Side-chain replacements in a minibinder against an Aspergillus CBM-cenC domain-containing protein

The target is a CBM-cenC domain-containing protein from Aspergillus, possibly a single domain of it.

Target sequence: MPCNDINNFSFEHDFDYWCPAENPLTTSWVQSGTAYAGEKFLAVATTPTTPIGIVSQDLFWLDDETPYELTVQVRLVEPFGAVEDGCTVSAHLGEQEIAAEVLKSTEGDWTALTGSIQPSARNLTFSLMAACGFGAHASEELQGQVQWDEVLFGPLCD

Starting binder: MSKEAADIALEIIFALFRIKRYLLKLKEESGGKDEEIKENLEQVEKLIKEAIKLYFRLQNENQ

Predicted starting complex, target first:
Amino acid sequence: MPCNDINNFSFEHDFDYWCPAENPLTTSWVQSGTAYAGEKFLAVATTPTTPIGIVSQDLFWLDDETPYELTVQVRLVEPFGAVEDGCTVSAHLGEQEIAAEVLKSTEGDWTALTGSIQPSARNLTFSLMAACGFGAHASEELQGQVQWDEVLFGPLCD
Amino acid sequence: MSKEAADIALEIIFALFRIKRYLLKLKEESGGKDEEIKENLEQVEKLIKEAIKLYFRLQNENQ
């Protein structure tokens, strides 16, 4: 059976257990649509003025003597040509990076971000980050999205 | 206080991205050949990475 320490990992219960980084210009929401699994997914707006978005969940009772594995689905909805440097998508446990990728396009499909980490403490904040590199001429009102679904993070189960 | 500090770090990240966009505009106006602009872009990219690391450190201290 798969082990997963992430609560509401498929976003079918909206934002339950998730907390976005507080900034009045950063917007994230749970959206219905073509999800990787179920009917809902997390969407994070990225704009030239707020090009980074972070959504987090506090984790407790982590086993800091065991490696944990991450698999999370990511999809980009970017304005064509406006995100020249692509989007860096990453996952973090406390201050440690679990995995990171630079994505210019997912071709309208979900792509997996994977990684492995041993927790450094028993209580740590798990975070999903998206940072998009908008070009010199991107309109200030231009909005791209980085979407997340099926956040699987936990020790190997048998 | 560390939660407020993490929020300030996020504001710093936003400011650095804005500086990066202006440097990209300068690079384009100079035809992409000005070494000082290129060096400043590299410095801003480094600062963005350091500010992101600072954000997660401060966030973790709120735990």

All structures and changes in binding described here are computed predictions, not measurements.

The first mutant, p.Phe56Val in the binder's second helix, is predicted to destabilize the complex severely. Phe56 lies against target Ile54, His92, Ser127 and Met129, and with valine the binder can no longer be placed reliably. A short, branched side chain presumably cannot cover the surface that the ring spans. The starting design remains the incumbent.

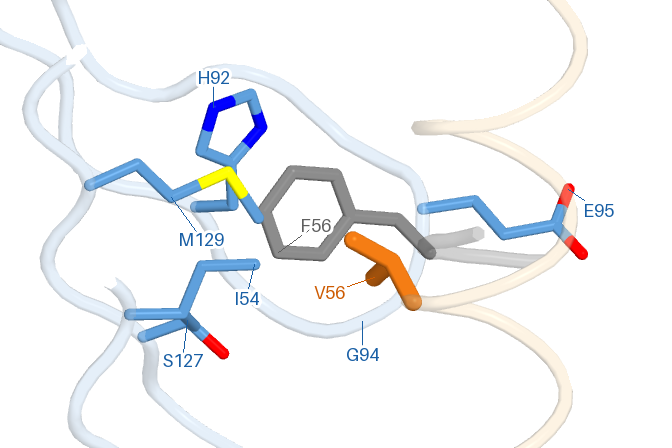
The p.Phe56Val site, with the old side chain in gray, the new one in orange and target residues, including Ile54, His92 and Met129, in blue. These views use one predicted model apiece and draw its polar contacts as dashes; the discussion ignores those that don't recur across predictions.

With p.Arg21Trp/p.Phe56Arg, the binder is expected to bind far less tightly. Arg21, on its first helix, touches target Pro48, hydrogen-bonds to the backbone of Gly135 and Ala138, and forms a salt bridge with Glu140. Tryptophan cannot reproduce that network, and arginine at 56 brings charge to a largely nonpolar patch. No dependable arrangement emerges, either replacement could be responsible, and both are dropped.

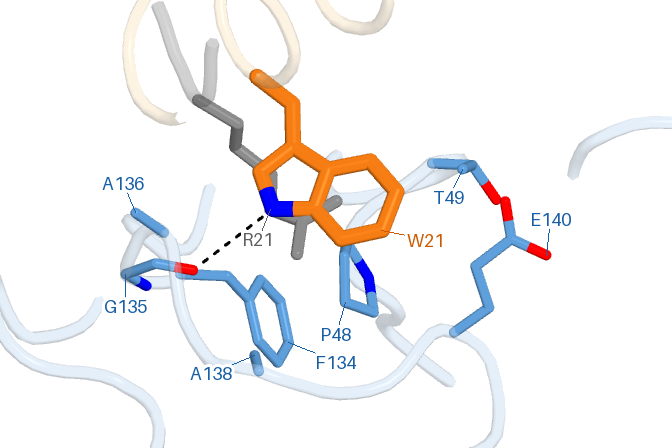
The p.Arg21Trp site with target Pro48, Gly135, Ala138 and Glu140.

My read on p.Glu45Gln is probably no real difference in predicted affinity. Glu45, on the second helix, sits near the negative charge of target Asp85, while glutamine makes no lasting contact. Binder Gln63 also gains a hydrogen bond to the backbone of target Leu59. The repulsion apparently costs little, and the incumbent stands.

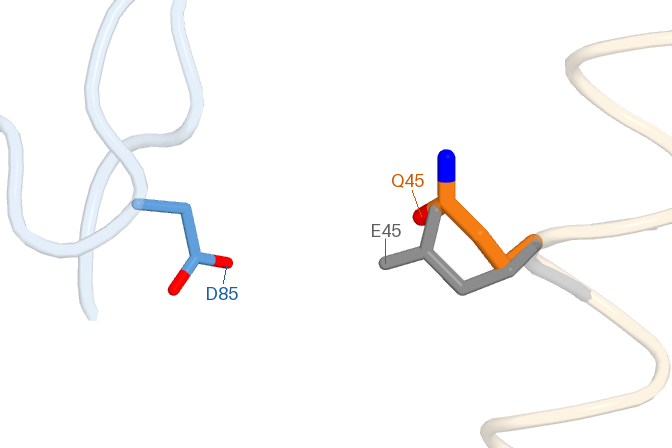
The p.Glu45Gln site with target Asp85.

If p.Ile52Thr/p.Tyr55Trp is applied, modelled binding goes down sharply. On the second helix, binder Ile52 rests against the target's own Ile52 and Met129, and binder Tyr55 against target Ile54. The mutant has no trustworthy binding geometry. Added polarity at one site, added bulk at the other, or both may upset this hydrophobic patch, and neither is kept.

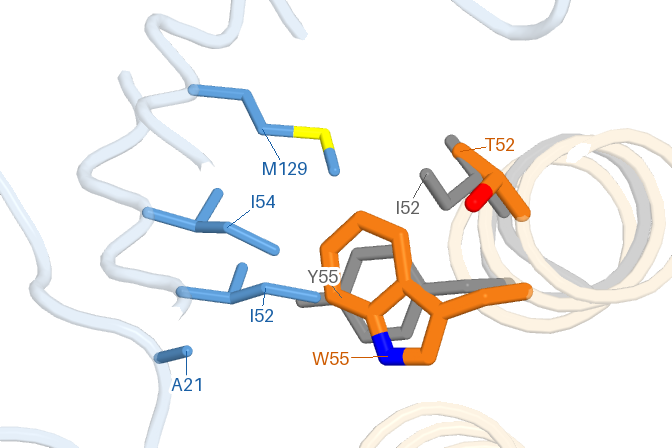
The p.Ile52Thr/p.Tyr55Trp sites with target Ala21, Ile52, Ile54 and Met129.

Predicted binding after p.Gln59Thr/p.Gln63Tyr moves downward from the incumbent. Near the binder's C-terminus, Gln59 hydrogen-bonds to target Ser56 and Ser127, whereas the shorter threonine only grazes target Thr125. Tyrosine at 63 stays against target Asn123 but trades hydrogen bonds to Thr125 and the Leu124 backbone for one to Asp58. Binder Asn60 gains a bond to the target's Gly94 backbone. The glutamines seem better suited to these polar strands, and both stay.

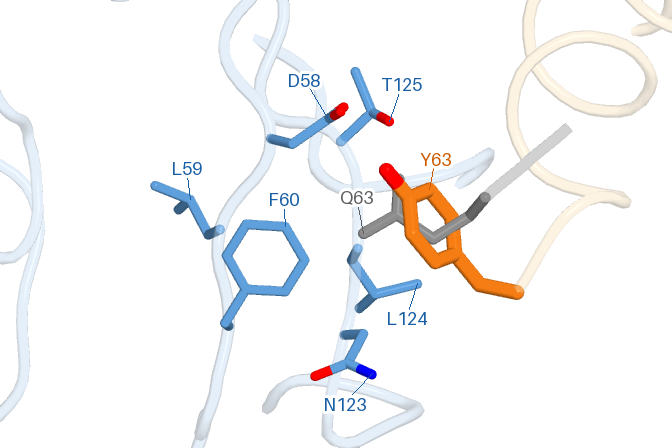
The p.Gln63Tyr site with target Asp58, Asn123, Leu124 and Thr125.

The replacement p.Asn60Gln is predicted to stabilize the complex. Asn60, late in the second helix, contacts only target Gly94. Glutamine keeps that contact, reaches target Leu124 and hydrogen-bonds to the backbone of Thr125, while binder Gln63 settles against target Asp58. The extra methylene probably brings the amide within range of the strand. This mutant becomes the incumbent.

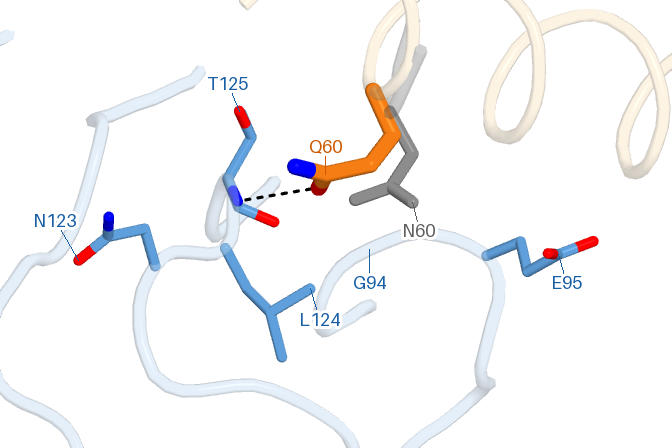
The p.Asn60Gln site with target Gly94, Leu124 and Thr125.

With p.Ala51Val, the binder is expected to bind about as tightly as before. Neither side chain at this second-helix position engages the target steadily, so the added bulk seems to have nothing to bury there. Alanine is retained.

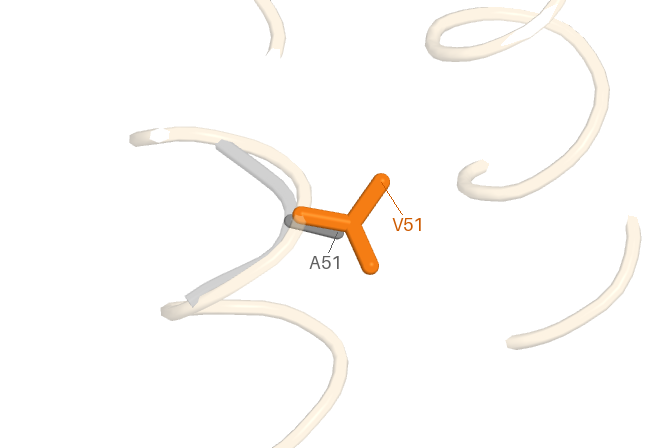
The p.Ala51Val site, with no target residue close enough to draw.

I read p.Glu28Tyr/p.Phe56Trp as a probable large loss in predicted affinity. On the first helix, tyrosine preserves Glu28's packing against target His137 but loses the hydrogen bond to it. Tryptophan keeps Phe56's target neighbours, Ile54, His92, Glu95, Ser127 and Met129, and adds a hydrogen bond to His92. Binder Phe17 also picks up target Ile52. These contacts do not explain so large a drop, nor can I assign it to one replacement. Both are discarded.

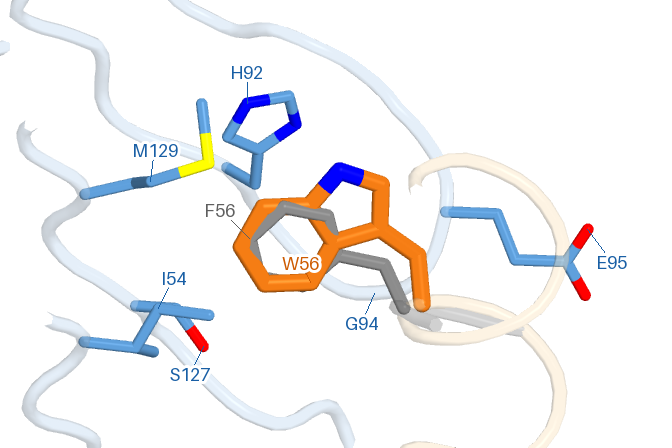
The p.Phe56Trp site with target Ile54, His92, Glu95, Ser127 and Met129.

If p.Gln43Glu is applied, computed binding stays essentially flat. This second-helix position has no persistent target partner as either amide or acid, and the incumbent is unchanged.

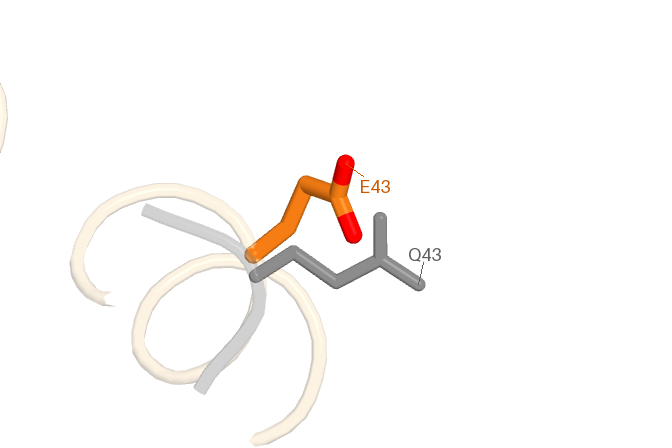
The p.Gln43Glu site, with no target residue near enough to show.

After p.Met1Ser/p.Asp7Asn, predicted binding moves upward. The binder's first residue makes no steady contact in either form. On the first helix, Asp7 lies against target Glu22, whereas asparagine contacts and hydrogen-bonds to target Asn23, and binder Lys3 now meets Glu22. Removing an acid beside another acid is a plausible cause, although the two replacements are not tested separately. Both pass into the new incumbent.

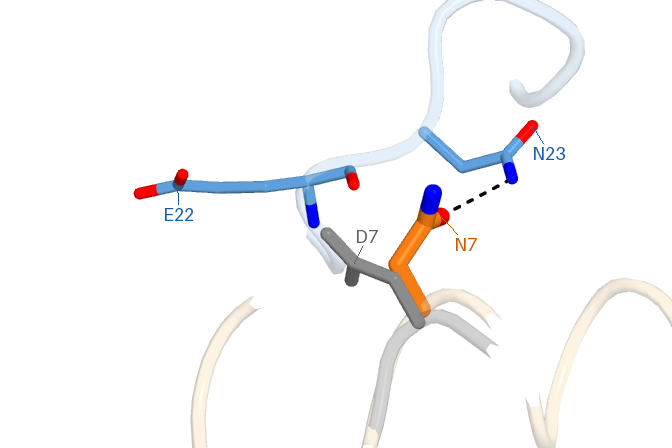
The p.Asp7Asn site with target Glu22 and Asn23.

Tried again on this new background, p.Gln43Glu leaves the predicted stability of the complex about the same. The position still has no regular contact with the target, so glutamine stays.

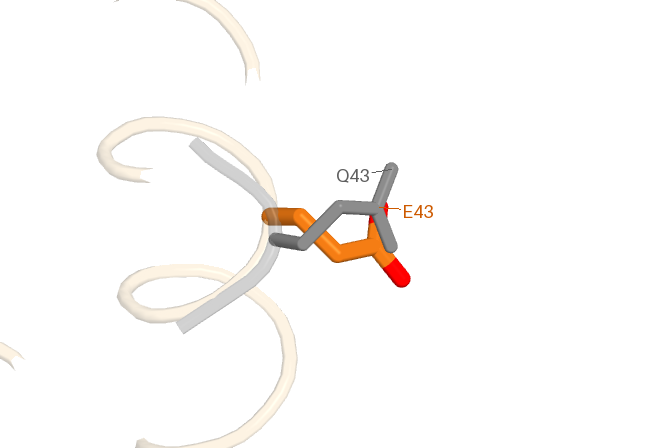
The p.Gln43Glu site again, with no target residue within drawing range.

With p.Phe14Tyr/p.Ile52Gln, the binder is expected to bind less tightly. Phe14, on its first helix, nestles among target Leu25, Thr26, Thr50, Pro51 and Ile52. Tyrosine gives up Thr26 and hydrogen-bonds to the backbone of target Ile52. Glutamine at binder position 52 still meets target Ile52 and Met129, but offers them a polar amide. Elsewhere, binder Asn7 shifts from target Asn23 to Glu22, and binder Gln60 gains a bond to the target's Asn123 backbone. Burying polar groups at either replaced site may be the cost, and the pair is rejected.

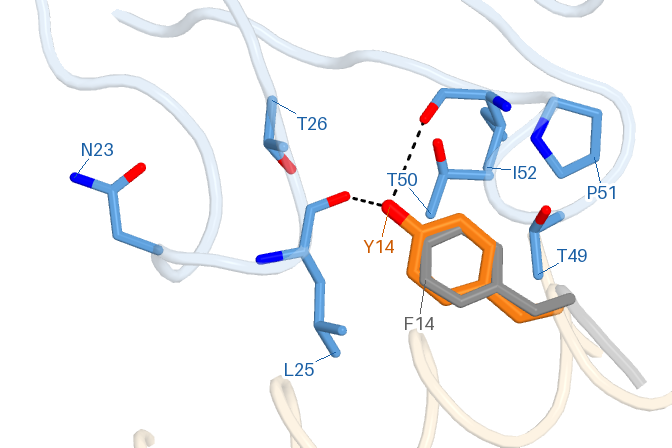
The p.Phe14Tyr site with target Leu25, Thr26, Thr50, Pro51 and Ile52.

For p.Ala5Lys, my read of the prediction is probably no real change in affinity. Neither residue at this early first-helix position holds on to the target. The bond from binder Gln60 to the backbone of target Asn123 appears again, without evident benefit, and the incumbent stands.

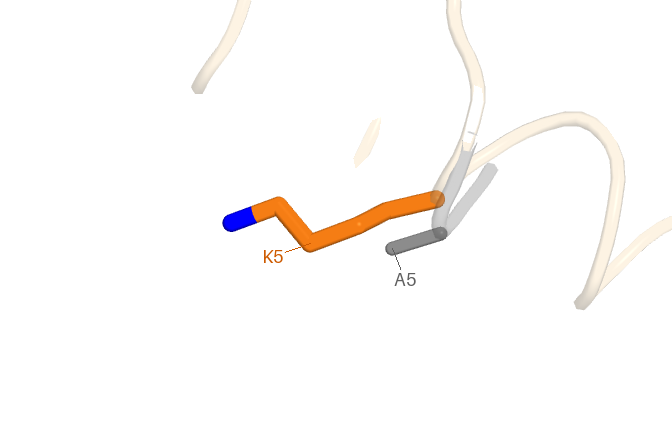
The p.Ala5Lys site, with no target residue close enough to appear.

If p.Phe56Ser is applied, binding is predicted to go down. In place of the ring's broad packing, serine merely brushes target Gly94, Glu95 and Met129. The effect reaches the first helix, where binder Ile13 leaves target Ile52 and binder Lys20 loses its salt bridge to target Asp85. This suggests that Phe56 helps seat both helices, and it is retained.

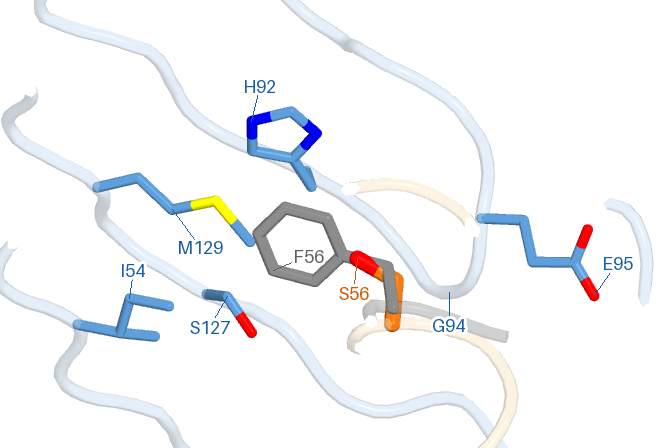
The p.Phe56Ser site with target Ile54, His92, Gly94, Glu95 and Met129.

Modelled binding after p.Ile52Thr alone moves downward. Threonine keeps target Met129 but loses target Ile52, while binder Phe17 and Phe56 gain contacts with target Ile52 and Glu95, respectively. Taken with the earlier mutants at this position, the result suggests that the surface around Met129 prefers a nonpolar partner. The incumbent keeps its isoleucine.

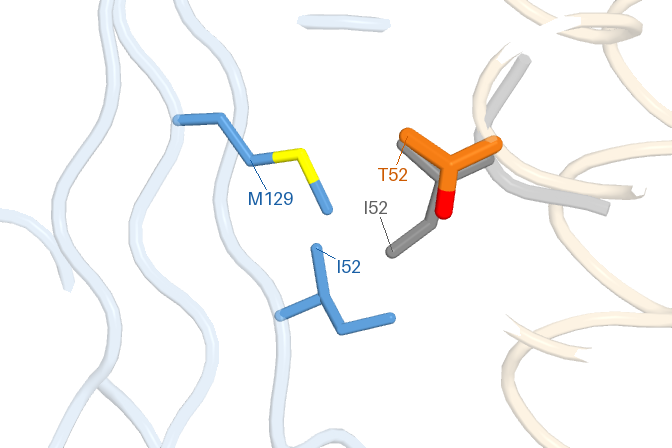
The binder's p.Ile52Thr site with target Ile52 and Met129.

On its own, p.Tyr55Trp is predicted to destabilize the complex. Tryptophan keeps the contact with target Ile54 and extends to Ala21, but binder Phe56 loses its hold on Ile54. The larger ring may gain its surface at the expense of its neighbour one helical turn away, and it is not carried forward.

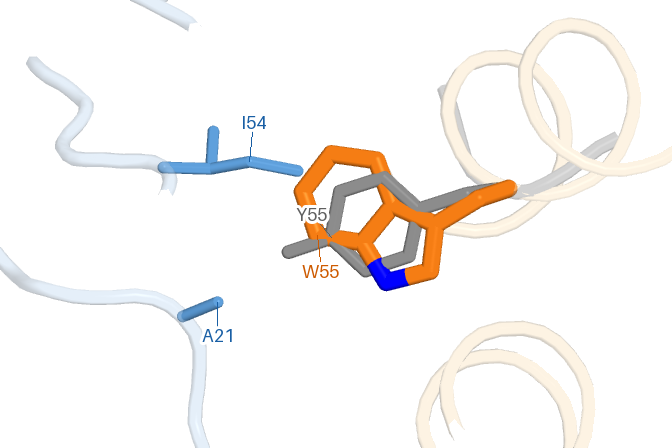
The p.Tyr55Trp site with target Ala21 and Ile54.

With p.Phe14Ile, the binder is expected to bind more tightly. Isoleucine retains target Leu25, Thr50 and Ile52 while giving up Thr26 and Pro51, and binder Phe17 now reaches target Ala131. Binder Asn7 loses a hydrogen bond to target Asn23, and the Ile52 residues of the two chains part company. The contacts alone do not account for the gain, though a compact hydrophobic side chain may let the first helix sit more comfortably. This mutant becomes the incumbent.

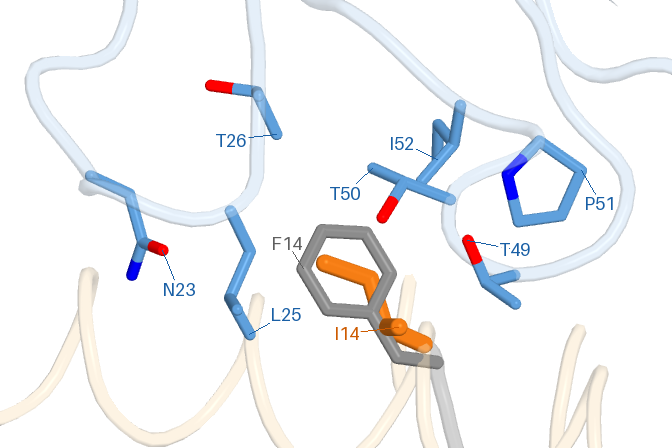
The p.Phe14Ile site with target Leu25, Thr26, Thr50, Pro51 and Ile52.

My read on p.Glu11Ala is that predicted affinity probably hardly changes. Glu11, on the first helix, hydrogen-bonds to target Asn23, which alanine scarcely reaches. That bond may do little more than repay the cost of removing water from its partners. Glutamate stays.

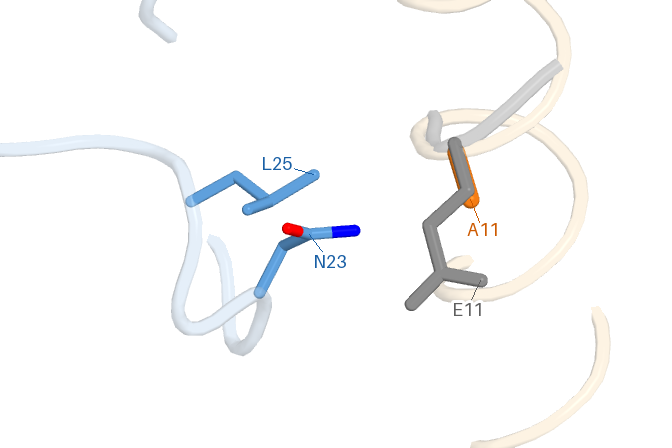
The p.Glu11Ala site with target Asn23 and Leu25.

If p.Arg57Leu is applied, computed binding stays roughly level. Arg57, on the second helix, leans on target Glu95, and leucine makes only glancing contact. Despite their opposite charges, the original pair shows no salt bridge, which may be why so little is lost. The incumbent is retained.

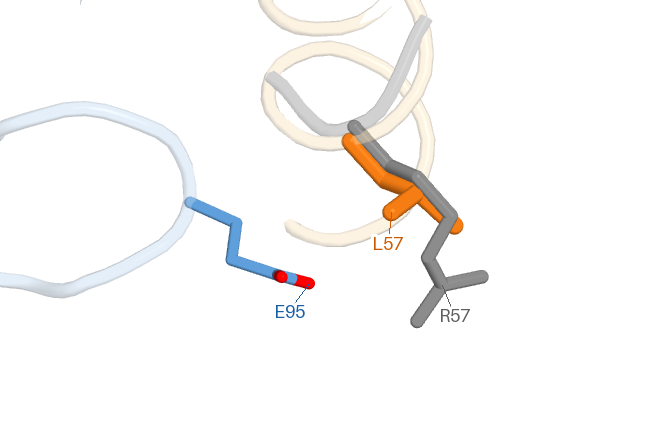
The p.Arg57Leu site with target Glu95.

The best design overall carries p.Met1Ser/p.Asp7Asn/p.Phe14Ile/p.Asn60Gln. It is predicted to bind far better than the starting binder, and its interface is modelled with confidence.

Final binder: SSKEAANIALEIIIALFRIKRYLLKLKEESGGKDEEIKENLEQVEKLIKEAIKLYFRLQQENQ

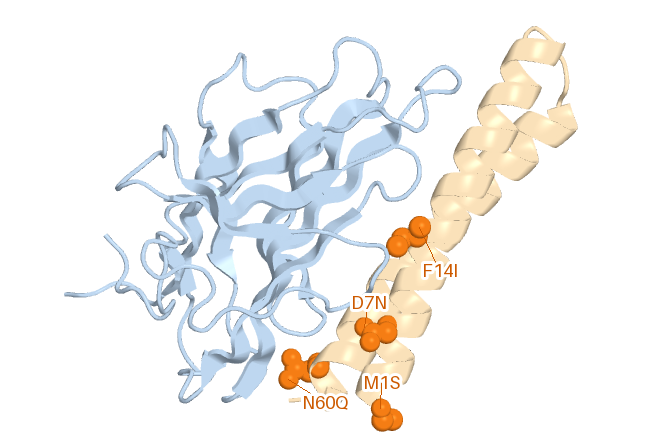
The whole final complex, with the target in pale blue, the binder in pale orange and the side chains that differ from the start as orange spheres.

Against this target, the predictions favor a closely fitted hydrophobic centre. On the binder's second helix, that means phenylalanine at 56 over target Ile54, His92, Ser127 and Met129, flanked by isoleucine at 52 and tyrosine at 55. On the first helix, isoleucine is preferred to phenylalanine at 14, facing target Leu25, Thr50 and Ile52, with binder Leu10, Ile13 and Phe17 supplying further, untested packing.

Around that centre, they favor polar side chains with enough reach. Glutamine at binder position 60 finds the backbone of the target strand around Thr125. Support for the binder's Gln59 and Gln63, its neutral Asn7 near target Glu22, its Arg21 at target Glu140 and its Glu28 at target His137 comes only from paired replacements. The changes tried at binder positions 5, 11, 43, 45, 51 and 57 matter little. What the predictions advise against is a small side chain at 56, a polar one at 52, tryptophan at 55 and possibly at 56, and the assumption that an extra contact or hydrogen bond will make up for disturbing the central fit.